# Designing a nanobody against the toxin RelE

The target is the addiction module toxin RelE from the Patescibacteria group.

Target sequence: MPYHAEFSDEFRELLQDLLKRNRVLHSRLAREIRKIIANPGVGKPLRHSLKFYRRTHVGSFVLLYEIVGRIVRFLDFDHHDKIYKK

Starting nanobody, numbered sequentially rather than by an antibody scheme: EVQLLESGGGLVQAGDSLRLSCAASGRTSSLKAMGWFRQAPGKEREFVAAISWSGSFTYYADSVKGRFTISRDNAKNTVYLQMNSLKPEDTAIYYCAAARIFRPLAAGNEGQYDYWGQGTQVTVSS

Computed backbone of the complex, before any changes:
Amino acid sequence: MPYHAEFSDEFRELLQDLLKRNRVLHSRLAREIRKIIANPGVGKPLRHSLKFYRRTHVGSFVLLYEIVGRIVRFLDFDHHDKIYKK
Amino acid sequence: EVQLLESGGGLVQAGDSLRLSCAASGRTSSLKAMGWFRQAPGKEREFVAAISWSGSFTYYADSVKGRFTISRDNAKNTVYLQMNSLKPEDTAIYYCAAARIFRPLAAGNEGQYDYWGQGTQVTVSS
């Protein structure tokens, strides 16, 4: 069974803003998202007090996602200096 | 700004259910998430649950998973916390919180939340 992606409204807004601000990074992120949907195990596990996340990198940026059954949920994307802070 | 008003607290017995409500008023269009924290006597305030403004994603502390459910009514700018199978250790003041910026990794961090209610007491007797 293939994996299916799920995007929060917040993540969709992030993607739209990124496309306006940095088309190259947006293209690289889109490619990484497709890779993860094809094989969600490519990201490294990230144990957190609330959830069992996964992460991968696009340059100095971190893409945060989780796997629930056959759904890959994309949660956040930002520079590593910012994504772990408020 | 934004004001948050909790309701629904009370005294119940172990095994009972309660439903907390939090109504947001003011400039609610700026909000990205709402959640619940609780503080028991002599303890630090701890995260309970959060929900994204879209309602797409929910977050729970391990201690409440499977027993508590957070939900949101966009039409009323209201967040609910359904608390089932209550235990004495759930006794606390429950605080509603709201954030203008939401980072999933910081969902449990008090610093992410800009607005806070005054709290509602939940007491669970054995």
């Amino acid at each position: 069974m293939p994996y299916h992606a799920e995007f929060s409204d917040e993540f969709r807004e992030l993607l739209q803003d990124l496309l306006k601000r940095n088309r190259v990074l947006h293209s690289r992120l889109a490619r990484e998202i497709r890779k993860i949907i094809a094989n969600p195990g490519v990201g490294k596990p990230l144990r957190h007090s609330l959830k069992f996340y996964r992460r991968t990198h696009v340059g100095s940026f971190v893409l945060l996602y989780e796997i629930v059954g056959r759904i890959v949920r994309f949660l956040d994307f930002d520079h590593h200096d910012k994504i772990y802070k408020k | 700004e934004v004001q948050l008003l909790e309701s629904g607290g009370g005294l119940v017995q172990a095994g009972d259910s309660l439903r907390l409500s939090c109504a947001a008023s003011g400039r609610t269009s700026s909000l990205k998430a709402m959640g619940w924290f609780r503080q028991a006597p002599g303890k630090e305030r701890e995260f309970v649950a959060a929900i994204s403004w879209s309602g797409s994603f929910t977050y729970y502390a391990d201690s409440v998973k499977g027993r508590f459910t957070i939900s949101r009514d966009n039409a009323k700018n209201t967040v609910y916390l359904q608390m089932n199978s209550l235990k004495p250790e759930d006794t606390a003041i429950y605080y509603c919180a709201a954030a203008r910026i939401f980072r999933p990794l910081a969902a449990g961090n008090e610093g992410q939340y800009d607005y806070w209610g005054q709290g509602t007491q939940v007491t669970v007797s054995s």

All structures here are computed, so read every effect on binding as a prediction, not a measurement.

1. Is the candidate with Tyr59→Leu, Ile101→Val and Gly108→Pro predicted to bind worse than the starting design? Yes, worse. Originally, Tyr59 in CDR2 rests against target Lys51, while in CDR3 Gly108 grazes target Leu50 and Ile101 has no lasting contact. The candidate cannot be placed reliably on the target, so the contacts do not reveal which substitution matters. The starting design stays.

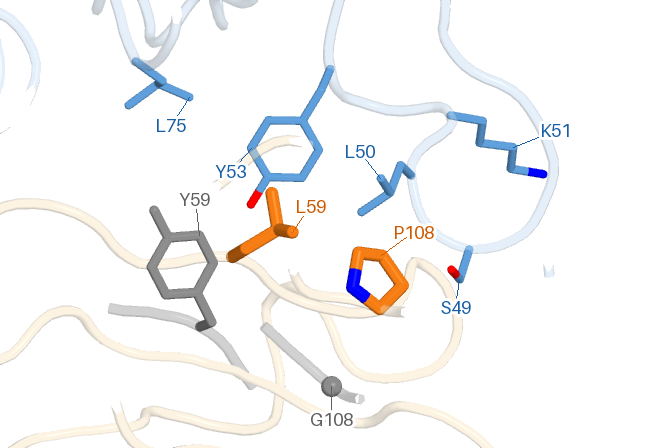
Tyr59→Leu and Gly108→Pro with target Leu50, Lys51 and Tyr53, showing old side chains in gray, new ones in orange and target residues in blue. These views use one predicted model apiece and draw its polar contacts as dashes; the discussion ignores those that don't recur across predictions.

2. Do Ala106→Ile and Ala107→Leu, both in CDR3, strengthen or weaken the modeled complex? They strengthen it, and both carry forward. Ala106 lay against target Lys86 alone, whereas the larger Ile106 also reaches Lys85, plausibly using the hydrocarbon stems of these lysines as a nonpolar surface. Leu107 loses alanine's faint touch on target Leu50. Elsewhere, binder Phe102 meets target Glu10 and binder Arg103 meets target Ile83, while framework Phe47 and Lys65 lose target Leu50. Neither substitution can take the credit alone.

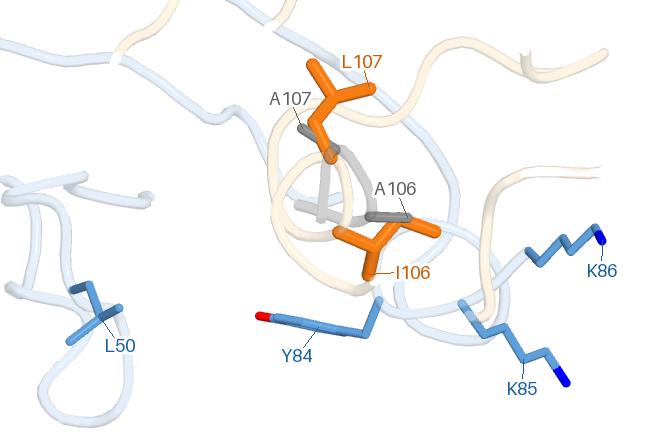
Ala106→Ile and Ala107→Leu with target Leu50, Lys85 and Lys86.

3. Are Trp53→Ser, Gly111→Asp and Gln112→Gly expected to be favorable for binding? They are neutral, and are not kept. In CDR2, Ser53 skims target Glu10 just as tryptophan did. In CDR3, Gly112 gives up glutamine's packing and hydrogen bond with target Lys86, but the backbone of Asp111 now bonds to that lysine. Binder Arg100 also no longer sits close to its like charge. These gains and losses may cancel.

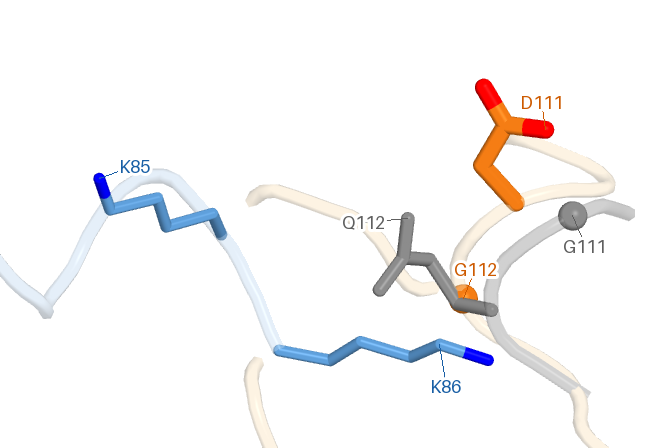
Gln112→Gly and Gly111→Asp with target Lys85 and Lys86.

4. Would the candidate with Trp53→Lys, Gly108→Pro and Gln112→Ala be expected to bind less well than the best design so far? No, it is predicted to bind better, and all three carry forward. Pro108 settles against target Leu50, where glycine had no stable contact, and its ring may also stiffen CDR3. Lys53 only brushes target Glu10. Ala112 loses glutamine's hold on target Lys86, and binder Arg100 again ends up clear of that lysine. Proline is a plausible contributor, though it is not tested alone.

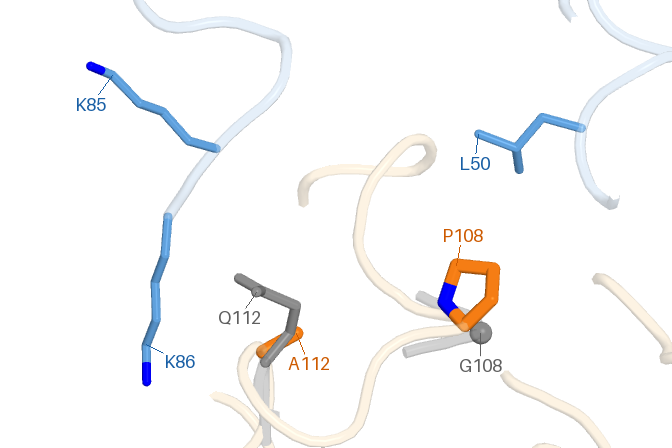
Gln112→Ala and Gly108→Pro with target Leu50, Lys85 and Lys86.

5. Is the candidate with Ala112→Ser and Asp114→Glu a worse binder in the prediction? Yes, worse, so both are dropped. Ser112 remains at the fringe of target Lys86, but Glu114 loses the salt bridge that aspartate made with it. The charge is unchanged, which suggests that side-chain length matters at this CDR3 position. Binder Ser56 also loses its hydrogen bonds to target Asp9 and Glu10, although binder Phe57 gains packing nearby.

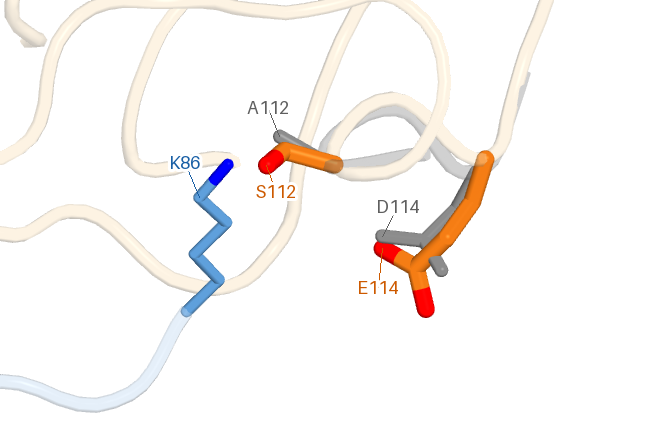
Asp114→Glu and Ala112→Ser with target Lys86, the old binder overlaid on the new pose.

6. Do Ser54→Gly, Pro104→Arg and Ile106→Arg strengthen or weaken the predicted complex? They weaken it greatly and are discarded. In the best design so far, Ser54 in CDR2 hydrogen-bonds to target Glu10, Pro104 in CDR3 sits against target Leu75 and Asp76, and Ile106 lies along target Lys85 and Lys86. No dependable pose emerges for the candidate. Losing a hydroxyl, freeing the loop and placing arginine beside lysines could each be costly.

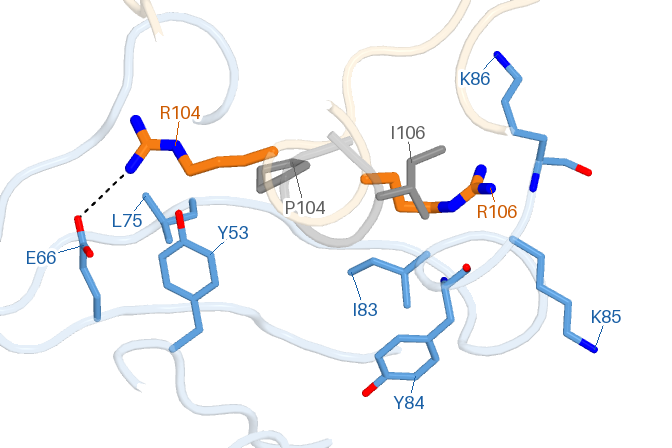
Ile106→Arg and Pro104→Arg with target Tyr53, Leu75, Lys85 and Lys86.

7. Is pairing Pro104→Asn with Ile106→Leu predicted to help binding? No, it is strongly unfavorable, and neither is kept. The model finds no trustworthy pose, so the new contacts are unknown. Leucine preserves the nonpolar character facing target Lys85 and Lys86, whereas asparagine removes the rigid ring beside target Leu75 and Asp76. That makes position 104 the likelier cause, without clearing 106.

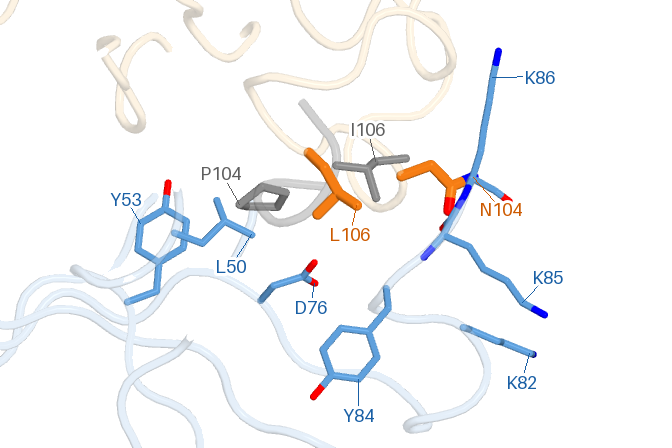
Pro104→Asn and Ile106→Leu with target Asp76, Lys85 and Lys86, the candidate overlaid on the earlier design's pose.

8. Would Tyr59→Trp with Ile106→Tyr bind less well in the model? Yes, less well, and the best design so far stands. Tyr59 packed against target Leu50 and Tyr53, while Trp59 leans on target Lys51 and hydrogen-bonds to Tyr53. Tyr106 covers the same two lysines as isoleucine. Binder Phe47 and Phe57 gain contacts, but binder Ser56 loses its bonds to target Asp9 and Glu10, so the extra bulk may unsettle CDR2.

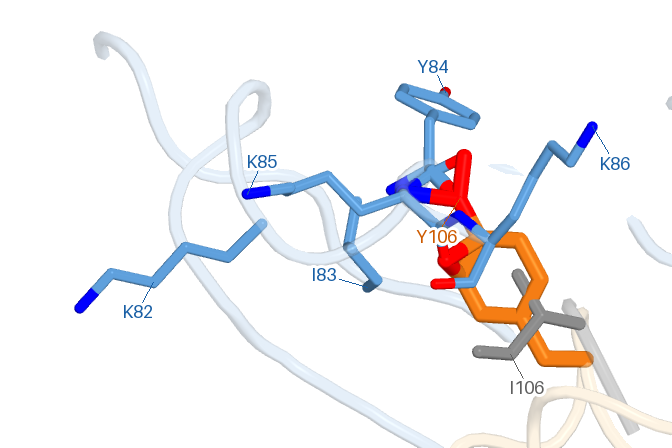
Ile106→Tyr with target Tyr84, Lys85 and Lys86.

9. Is the candidate with Ser52→Gln, Ser56→Lys and Tyr59→Val, all in CDR2, predicted to bind worse? Yes, far worse, and it is set aside. Both serines hydrogen-bonded to target Glu10. Now the binder adopts a different pose, with Gln52 hardly reaching Glu10 and Val59 only grazing target Tyr53. Lys56 forms a salt bridge with target Glu6 but also lies against the like-charged Arg73. The new bridge seems a poor exchange for short, well-placed hydroxyls.

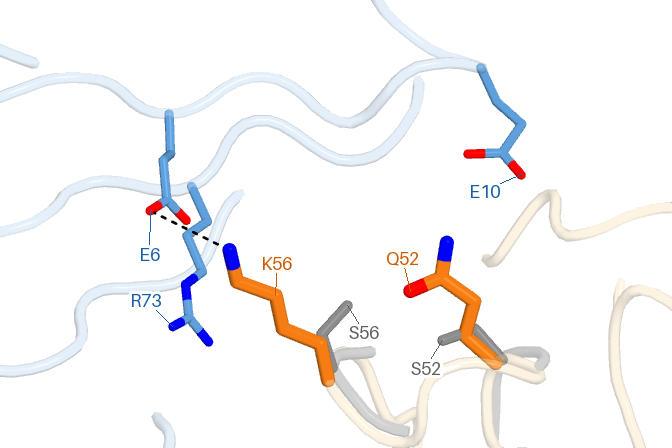
Ser56→Lys and Ser52→Gln with target Glu6, Glu10 and Arg73, the old binder overlaid on the new pose.

10. Do Ser52→Arg and Tyr59→Arg strengthen or weaken the computed complex? They weaken it, so neither stays. The pose changes again. Arg52 loses serine's hydrogen bond to target Glu10 and merely brushes target Tyr53 and Glu66. Arg59 leaves tyrosine's site on target Leu50 and Tyr53 for a faint touch on Ile83 and Tyr84. Although arginine could in principle pair with Glu10, it may be too long to do so from here.

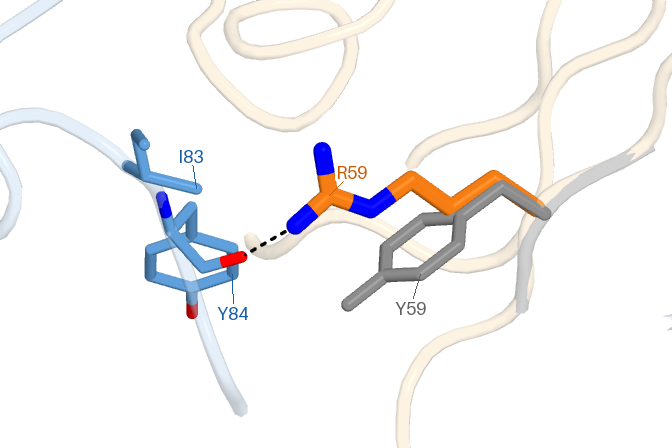
Tyr59→Arg with target Ile83 and Tyr84, the old binder overlaid on the new pose.

11. Are Phe57→Leu and Ile101→Thr favorable for predicted binding? Yes, favorable, and both carry forward. Leu57 in CDR2 keeps phenylalanine's contact with target Leu75 and adds Ser8, while Thr101 mostly withdraws from target Lys86. Binder Phe47 regains target Leu50, binder Tyr59 trades target Tyr53 for Lys51, and the backbone of binder Leu105 hydrogen-bonds to target His48. Binder Ser56 loses target Ser8 and Asp9 but keeps Glu10. The smaller side chains may let the whole interface seat better.

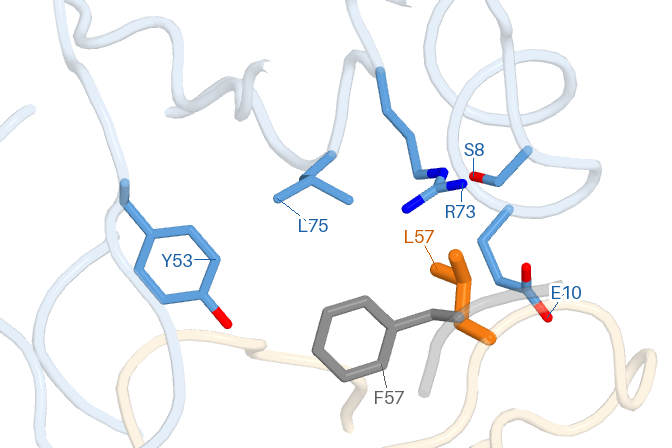
Phe57→Leu with target Ser8, Glu10, Arg73 and Leu75.

12. Would Pro104→Tyr with Pro108→Thr be expected to bind less well than the best design so far? Yes, much less well, and both prolines stay. Pro104 lay against target Leu64 and Asp76. Tyr104 contacts target Tyr53, Leu64 and Leu75, even hydrogen-bonding to Tyr53, but Thr108 loses proline's packing on target His48 and Leu50. Binder Phe47, Leu57 and Tyr59 also lose contacts. The prolines may hold a loop shape that matters more than tyrosine's added reach.

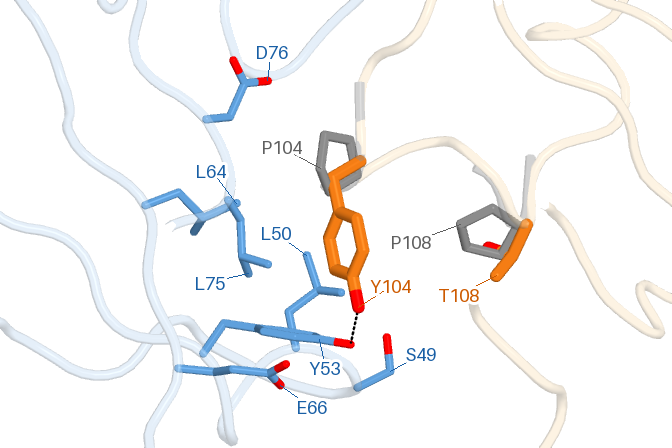
Pro104→Tyr and Pro108→Thr with target Leu50, Tyr53, Leu64 and Asp76.

13. Is the candidate with Gly111→Thr and Tyr113→Lys, both in CDR3, worse at binding in the model? Yes, far worse, and it is dropped. The original residues only skim target Lys86, yet the candidate has no reliable pose. Such light contacts do not explain the result. A disturbed loop shape or an added positive charge near Lys86 are possibilities.

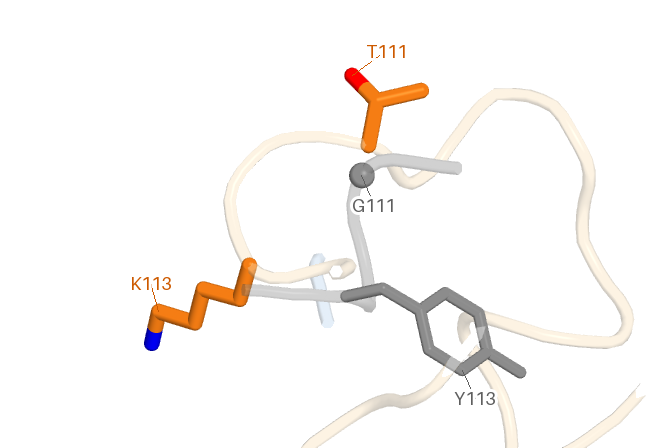
Gly111→Thr and Tyr113→Lys, with no target residue close enough to draw.

14. Do Phe102→Tyr, Pro104→Leu and Tyr113→Ser strengthen or weaken the predicted complex? They weaken it severely, and none is kept. Beforehand, Phe102 packs against target Glu10, Pro104 against target Leu64 and Asp76, and Tyr113 lies at the edge of target Lys86. Afterward, the binder cannot be positioned with confidence. Even a nonpolar replacement for Pro104 accompanies a large loss, though the other two substitutions may share responsibility.

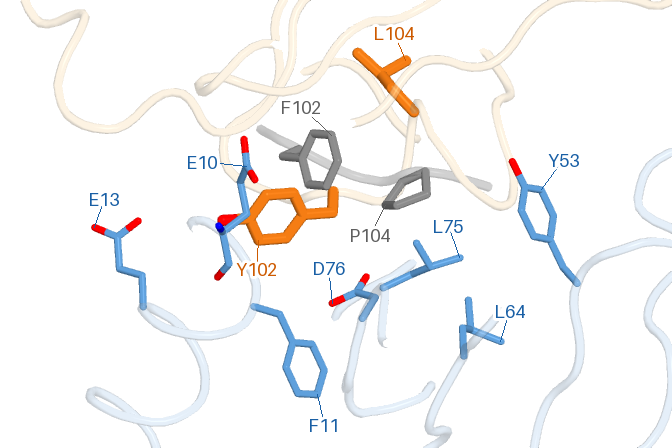
Phe102→Tyr and Pro104→Leu with target Glu10, Leu64 and Asp76.

15. Are Leu57→Trp and Ile106→Tyr expected to favor binding? No, they are highly unfavorable and are not adopted. Trp57 replaces leucine's packing on target Ser8 and Leu75 with glancing contacts, and Tyr106 keeps target Lys86 but loses Lys85. Despite some gains elsewhere, binder Phe47, Tyr59 and Pro104 lose target Leu50, Lys51 and Leu64, respectively. The large rings probably fit these sites less closely.

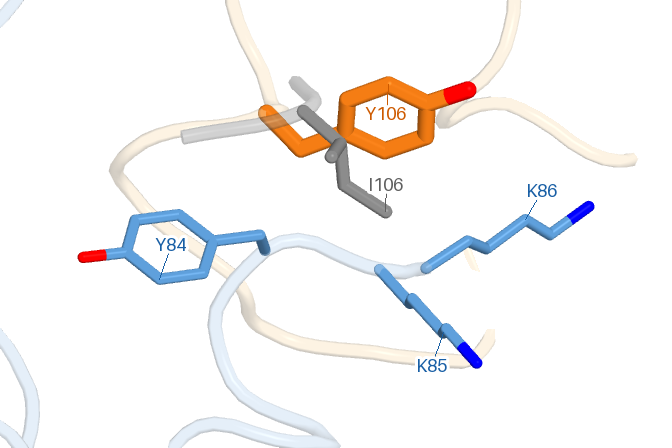
Ile106→Tyr with target Tyr84, Lys85 and Lys86.

16. Would Gly111→Leu with Asp114→Arg bind less well, according to the model? Yes, much less well, so the best design so far is unchanged. Leu111 packs against target Lys86, which glycine only grazed, but Arg114 loses aspartate's salt bridge to that lysine and finds no stable partner. Reversing the charge likely costs more than the added packing returns.

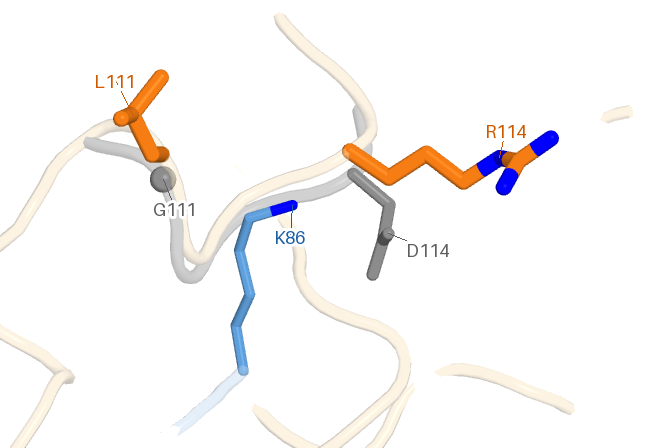
Gly111→Leu and Asp114→Arg with target Lys86.

The best design overall is candidate 11, which has a confidently modeled interface and is predicted to bind far better than the start. It carries Trp53→Lys, Phe57→Leu, Ile101→Thr, Ala106→Ile, Ala107→Leu, Gly108→Pro and Gln112→Ala.

Final sequence: EVQLLESGGGLVQAGDSLRLSCAASGRTSSLKAMGWFRQAPGKEREFVAAISKSGSLTYYADSVKGRFTISRDNAKNTVYLQMNSLKPEDTAIYYCAAARTFRPLILPNEGAYDYWGQGTQVTVSS

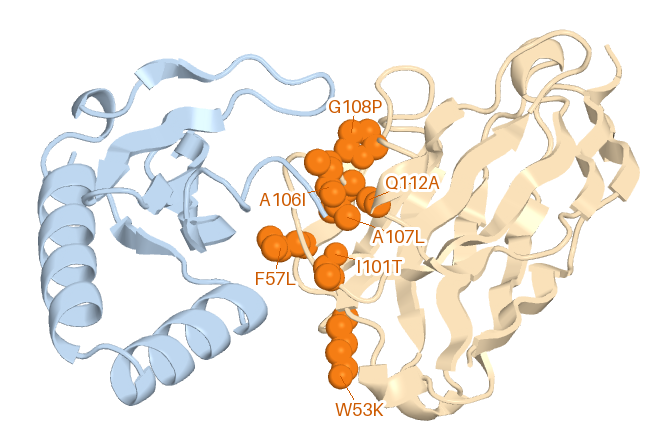
The final complex, with the target in pale blue, the binder in pale orange and side chains that differ from the start as orange spheres.

What does this target want from a binder? Since substitutions always came in groups, preferences at single positions are inferences. In CDR2, the predictions favor small hydroxyl side chains at 52, 54 and 56, all hydrogen-bonding to target Glu10. They also favor a medium-sized nonpolar leucine at 57, against target Ser8 and Leu75, and tyrosine at 59, against target Leu50 and Lys51. Framework Phe47 helps cover that same leucine.

In CDR3, the favored designs have a nonpolar center. Leu105, never varied, nestles among target Leu46, His48, Tyr53, Leu64 and Tyr84. Around it, Phe102 meets target Glu10, Pro104 meets Leu64 and Asp76, Ile106 meets Lys85 and Lys86, and Pro108 meets His48 and Leu50. Complementary charges flank this center: binder Arg103, also never varied, pairs with target Asp76 and Asp78, and the short, acidic binder Asp114 pairs with target Lys86.

The predictions argue against replacing binder Pro104, putting long side chains at 52 or 56, or placing tryptophan at 57 or 59 alongside tyrosine at 106. They also disfavor lengthening Asp114 or adding positive charge near target Lys85 and Lys86. Binder Tyr113 is best left alone despite its light contact, since both candidates that replace it fare far worse in the model.